# Reading a minibinder interface through its mutants

The target is a helix-turn-helix domain-containing protein from Clostridium.

Target sequence: MRILNIVENARKRLKLTQKNLAIKCRTRQSYISEIENYKRIPSKRLLLKLSKNLDLCPILIMQECLCRDCKIKEGCGIGKIIAKK

Starting binder: SDSEVDRMVRRIMDGADLDVSPEERQTVLNFSKNIYRMAISKGMSEAEATDLVRRVVKAVENRSMPLLMNVIMDVA

Predicted starting complex, target first:
């Protein structure tokens, strides 16, 4: 069972194709695909568009892009650490 | 070089008053190392990349989402 990238997971929950999301973010579908497959990190502009359109904190999106090899992705994130207490 | 970055980040974390579990400490360490690597890959100096790590650790110490967001936007 594969754990989906947080961007892909949120996109699919909203029933959006990669093309639909790309249109909403005013970017290429290939850029969305590359982010979901850990081949590219979003630019500042795209990060904010993804955050808005997927209703995700930009910190969580960047943590996903930066930490693909992190074995404690689920239930653990730097945003959650900061939010505790 | 990777072990060098690891030692530097650990020294910065050890100098801070982090109230985190061992699992959370590992998360902060990994995130900070990746911030450093990304900063270097984007052409920042080692001093600038180290400063970003200090800012991440300070954000954790102070539980400051705005400070962490600021680091993210500077690297993005």
């Amino acid at each position: 069972m594969r754990i989906l990238n947080i961007v892909e997971n949120a996109r699919k929950r909203l029933k959006l194709t990669q093309k639909n999301l790309a249109i909403k973010c005013r970017t290429r579908q290939s850029y969305i695909s590359e982010i979901e497959n850990y081949k590219r990190i979003p630019s500042k502009r795209l990060l904010l568009k993804l955050s808005k359109n997927l209703d995700l904190c930009p910190i969580l999106i960047m943590q996903e892009c930066l930490c693909r090899d992190c074995k404690i992705k689920e239930g653990c994130g730097i945003g959650k650490i900061i939010a505790k207490k | 070089s990777d072990s060098e970055v690891d030692r530097m980040v650990r020294r910065i974390m050890d100098g801070a008053d982090l109230d985190v579990s061992p699992e959370e400490r590992q998360t902060v360490l990994n995130f900070s190392k990746n911030i450093y690597r990304m900063a270097i890959s984007k052409g920042m100096s080692e001093a600038e990349a180290t400063d970003l790590v200090r800012r991440v650790v300070k954000a954790v110490e102070n539980r400051s989402m705005p400070l962490l967001m600021n680091v993210i936007m500077d690297v993005a």

Every structure and outcome here comes from computational prediction, and none has been measured in an assay.

## 1. R63H

Is the R63H mutant worth synthesizing if the goal is tighter binding?

Result: Probably not; predicted binding looks unchanged. This binder loop position trades a long, positive side chain for a compact ring. Neither version settles into a reliable pose on the target, and the starting design stays as the baseline, the best design so far.

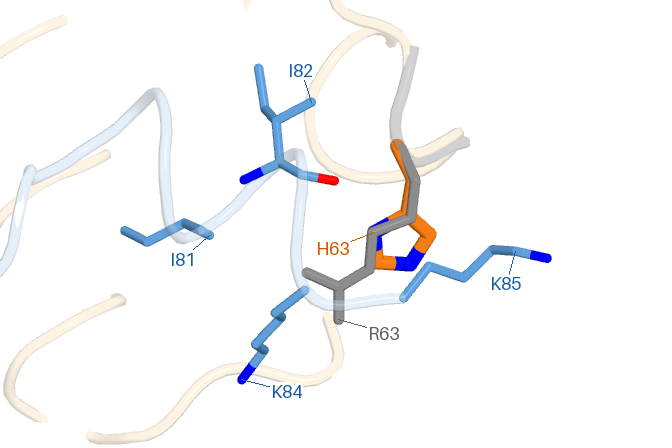
R63H near target I81, I82, K84 and K85, with the old side chain in gray, the new one in orange and target residues in blue. Each close-up shows one of several predicted models, with close polar atoms joined by dashes; the text goes by what most predictions agree on, which may be fewer bonds.

## 2. V28I

Consider V28I. Does it raise, lower or preserve binding?

Result: The prediction is that it preserves it. Isoleucine adds one carbon to a branched, nonpolar side chain in binder helix 2. The docking remains uncertain, and the baseline keeps V28.

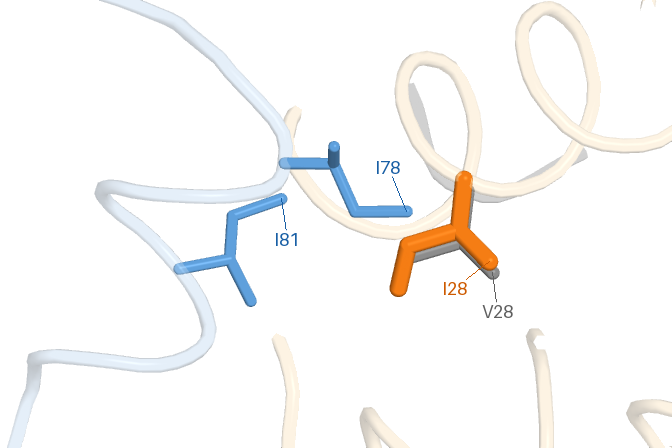
V28I beside target I78 and I81.

## 3. F31W + L68K + M73L

Would the binder bind better or worse after F31W + L68K + M73L?

Result: Worse, according to the prediction. Helix 2 gets a larger aromatic ring, while helix 4 gains a charge and swaps a flexible side chain for a branched one. With no dependable pose, no single substitution can be blamed.

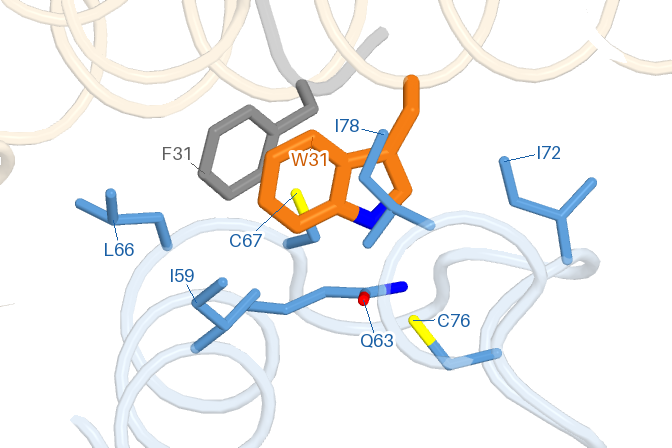
F31W with target I59, Q63, L66, C67, I72, C76 and I78.

## 4. E24L + I35T + A59R

Is E24L + I35T + A59R worth making for tighter binding?

Result: No, it is predicted to bind worse. Binder helix 2 loses an acid and trades isoleucine for polar threonine, and a small alanine in helix 3 becomes a long arginine. Neither design is placed reliably enough for contacts to explain the drop.

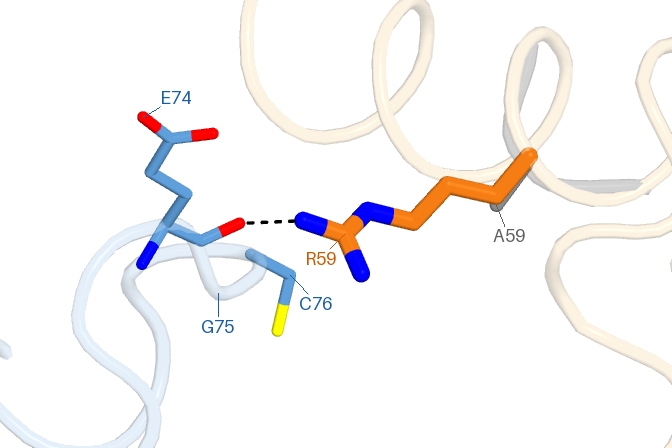
A59R near target E74, G75 and C76, with the old binder laid onto the new pose.

## 5. E23Q

Consider E23Q. Does binding rise, fall or hold?

Result: It is expected to hold. This substitution in binder helix 2 removes a negative charge while keeping nearly the same shape. Q23 makes no consistent contact with the target, which may be why it matters so little. The baseline keeps E23.

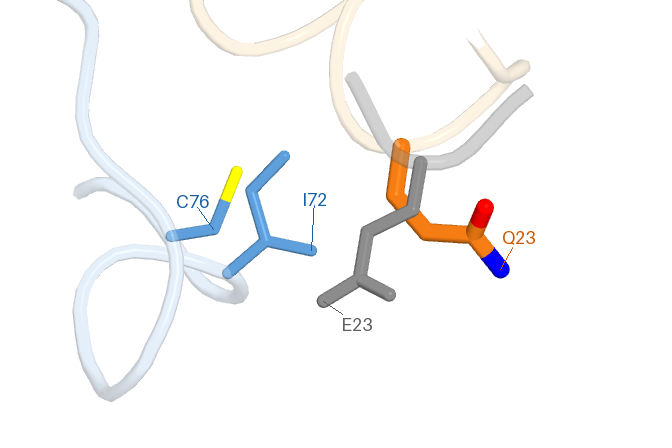
E23Q with target I72 and C76.

## 6. I72N

Would binding be better or worse after I72N?

Result: Worse, in the prediction. A polar amide replaces a hydrophobic side chain in binder helix 4. Asparagine is also a poor helix former, so either property could be the cost, but the poses are too uncertain to say.

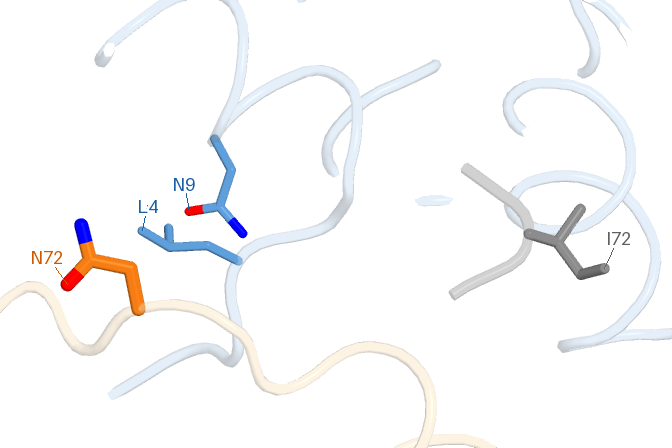
I72N near target L4 and N9, with the old binder laid onto the new pose.

## 7. V20L + V28M + R63Y

For tighter binding, is V20L + V28M + R63Y worth synthesizing?

Result: No, its predicted binding is weaker. Two binder valines, in a loop and in helix 2, grow longer, and a loop arginine becomes aromatic. There are no trustworthy contacts to separate their effects.

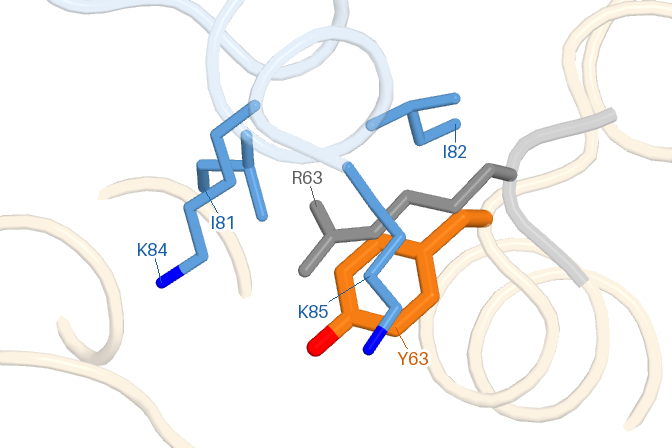
R63Y beside target I81, I82, K84 and K85.

## 8. I72A

Consider I72A. Does it raise, lower or preserve binding?

Result: Predicted binding is preserved, and the baseline stays put. The pose is still unresolved. Alanine is nonpolar and favors helices, so its tolerance here suggests that I72N suffers from something other than lost bulk.

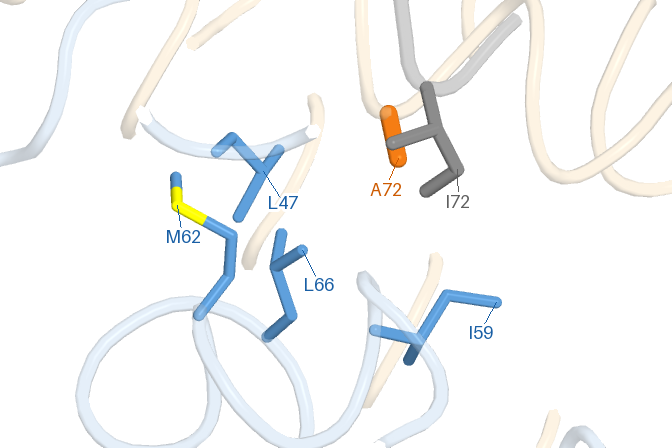
I72A with target L47, I59, M62 and L66.

## 9. E23L + F31H + M73Q

Would the binder do better or worse with E23L + F31H + M73Q?

Result: Worse, the prediction says. An acid in helix 2 becomes hydrophobic, while nonpolar residues in helices 2 and 4 turn polar. Neither design docks convincingly, leaving the cause open.

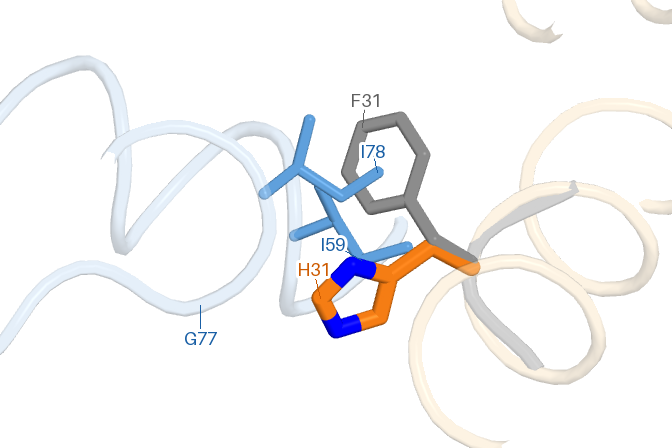
F31H near target I59, G77 and I78, with the old binder laid onto the new pose.

## 10. M38R

Is the M38R mutant worth synthesizing for tighter binding?

Result: Yes, likely worth it, as predicted binding improves greatly. With methionine the binder has no settled pose. With arginine it has one, and R38 in helix 2 lies against target I41 and L66.

Arginine has a hydrocarbon stem and a charged tip. The stem plausibly covers these nonpolar residues while the tip stays in water, though that packing alone hardly explains so large a gain. M38R becomes the baseline.

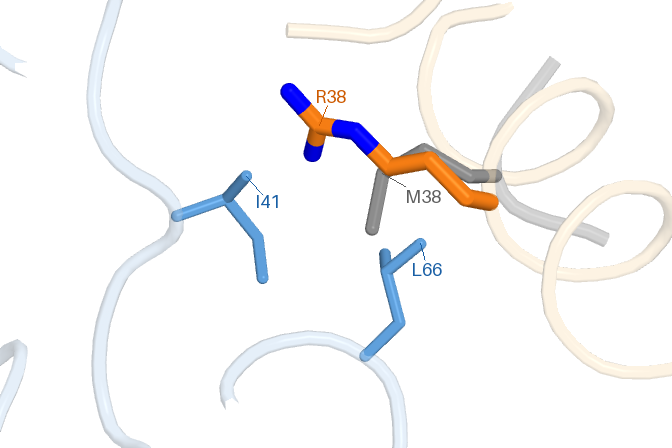
M38R beside target I41 and L66.

## 11. N34A

Consider N34A. Does it strengthen, weaken or preserve binding?

Result: It strengthens predicted binding. Binder position 34, a helical turn from R38, rests on target L66 both before and after. A methyl group probably suits that leucine better than a polar amide does, and it may also steady helix 2.

Elsewhere, binder T27 picks up target G77, and binder M73 reaches target K44. N34A joins the baseline.

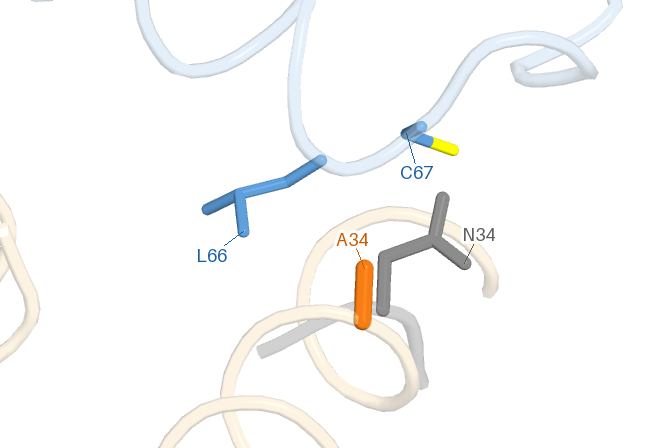
N34A with target L66 and C67.

## 12. L68S

Would the binder bind better or worse after L68S?

Result: Far worse, in the prediction. In the baseline, L68 on binder helix 4 nestles among target I59, I78 and I82. Serine is too short and polar to fill such a hydrophobic site, and the mutant no longer docks reliably. This single substitution points to L68 as an anchor, and it stays.

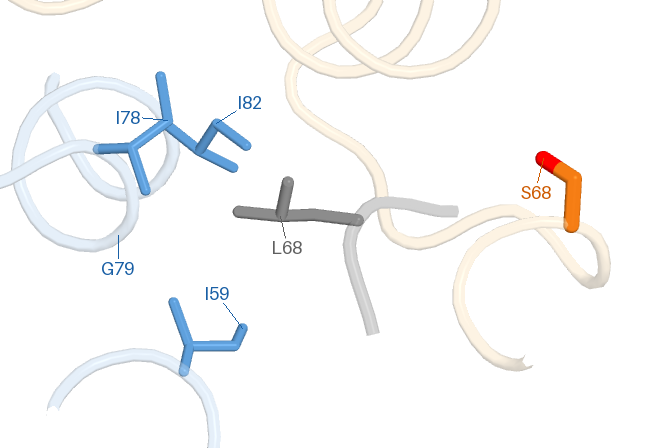
L68S with target I59, I78, G79 and I82, the mutant laid onto the earlier design's pose.

## 13. I35A + R38I + A76M

Is I35A + R38I + A76M worth making if the aim is tighter binding?

Result: No, it is expected to bind much worse. In the baseline, binder I35 only grazes target L66, R38 covers target I41 and L66, and the binder's terminal A76 sits against target K44 and M62. The mutant loses its defined pose.

Removing R38 is a natural suspect, given the effect of M38R. But methionine could also crowd the space around position 76, and I35 may support the binder's own fold. The baseline keeps all three.

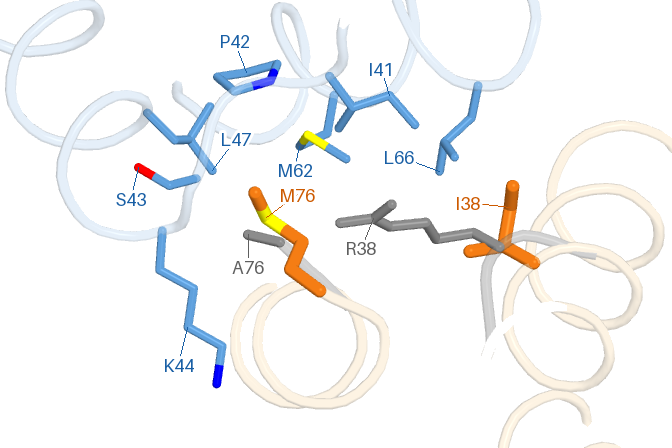
A76M and R38I with target I41, P42, S43, K44, L47, M62 and L66.

## 14. A59M + M69L + M73D

Consider A59M + M69L + M73D. Does binding go up, go down or stay level?

Result: Predicted binding goes down. Binder position 59 brushes target I82 either way. In helix 4, M69 lies on target P58 and I59, whereas L69 meets target L47, I59 and M62. M73 covers target K44, L47 and L48, but D73 only skims target L66.

The binder also shifts. Its T27, N30 and F31 find target I78, E74 and I72, respectively, while its F31, A34 and R38 leave target Q63, L66 and I41. A short acid seems a poor replacement for methionine over two leucines, although M73D is not tested alone. The baseline is unchanged.

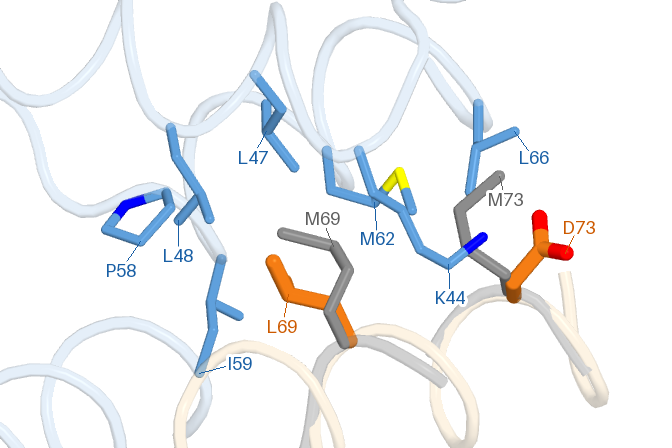
M69L and M73D with target K44, L47, L48, P58, I59, M62 and L66, the old binder laid onto the new pose.

## 15. V60L + M65R + I72V

Would binding be better or worse after V60L + M65R + I72V?

Result: Better, by prediction. In binder helix 3, L60 keeps valine's contacts with target I78 and I82 and extends to I81. In helix 4, M65 presses on target I59, G79 and I82, while R65 only brushes these and nearby C57 and A83. The smaller V72 retains target I59 and M62.

The backbone of binder D19 gains a hydrogen bond to target K84, and binder E23 and T27 meet target K73 and I78. Binder R63 leaves target I82. Leucine's longer reach may help, but the credit belongs to the set, and all three enter the baseline.

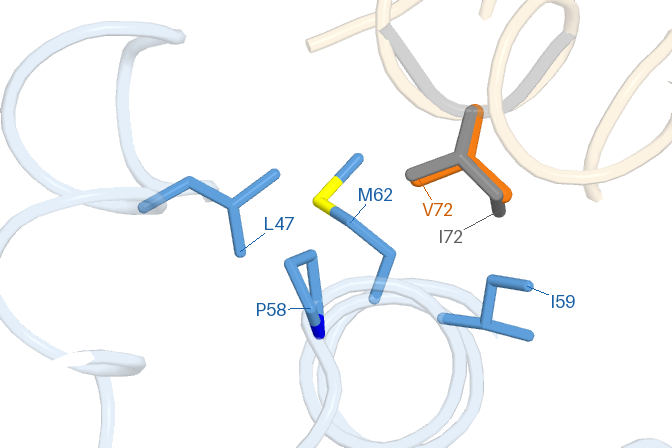
I72V with target L47, P58, I59 and M62.

## 16. V20L + R65M + V75I

Is V20L + R65M + V75I worth synthesizing for tighter binding?

Result: Yes, it is predicted to bind better. In a binder loop, V20 just reaches target I81 and K84, whereas L20 settles onto I81. Restoring M65 turns arginine's glancing contacts into packing against target I59 and G79. Binder position 75 stays at the fringe of target M62 and L66.

Binder T27 moves from target I78 to C70 and I72, and binder V28 takes up I78. The binder's D19 hydrogen bond to target K84 and E23 contact with target K73 are lost. Closer nonpolar packing may outweigh these losses, though no substitution is isolated. All three carry forward.

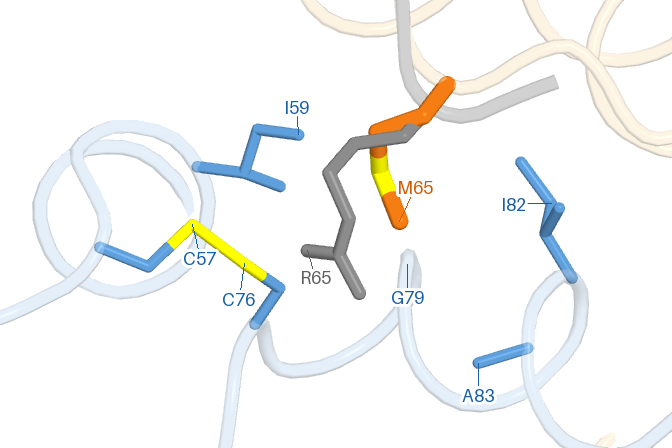
R65M with target C57, I59, C76, G79, I82 and A83.

## 17. M65E

Consider M65E. Does it raise, lower or preserve binding?

Result: It lowers predicted binding. Glutamate keeps methionine's contact with target I59 but lets go of G79. Binder T27 trades target C70 and I72 for I81, binder N30 meets target C70, and binder V28 leaves target I78. The hydrogen bond from binder D19 to target K84 returns.

A carboxylate is probably costly beside this nonpolar surface. Arginine, accepted here in an earlier combination, has a longer stem that may hold its charge farther away. The baseline keeps M65.

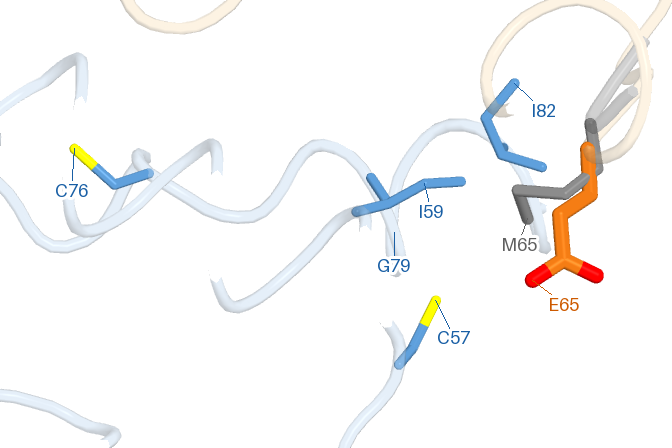
M65E with target C57, I59, C76, G79 and I82.

## What this target wants from a binder

The best design is mutant 16, which differs from the start by V20L + N34A + M38R + V60L + I72V + V75I. It has a confidently modelled interface and is predicted to bind far better than the starting binder.

Its sequence: SDSEVDRMVRRIMDGADLDLSPEERQTVLNFSKAIYRRAISKGMSEAEATDLVRRVVKALENRSMPLLMNVVMDIA

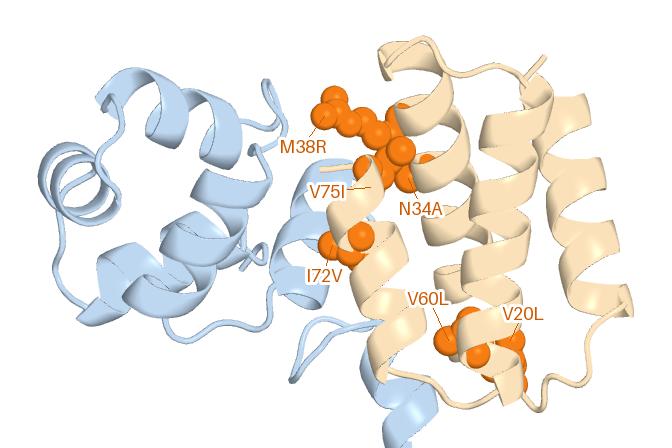
The final complex, with the target in pale blue, the binder in pale orange and side chains that differ from the start as orange spheres.

The predictions favor a largely hydrophobic face along binder helix 4. L68 anchors it among target I59, I78 and I82. M65 covers target I59 and G79, M69 covers P58 and I59, and V72 covers I59 and M62. Farther along, binder M73 lies on target L47, L48 and P58, and the small A76 fits against target K44 and M62.

On binder helix 2, the best-supported choices are arginine at 38, against target I41 and L66, and alanine at 34, also against L66. Binder F31 meets target Q63 and I78, and T27 meets target C70 and I72. Nonpolar L20, V28 and L60 cover the target's I78, I81 and I82 between them, though their individual contributions are unproven. Polar links complete the modelled interface: a salt bridge from binder E24 to target K84, and a backbone hydrogen bond from binder D19 to target K85.

The predictions argue against serine at binder position 68, glutamate at 65 and asparagine at 34 or 72. Replacing F31, R38 or M73 also looks risky, although that evidence comes from combined substitutions. Overall, they favor nonpolar side chains over the target's leucines and isoleucines, with charges on side chains long enough to reach water or a partner.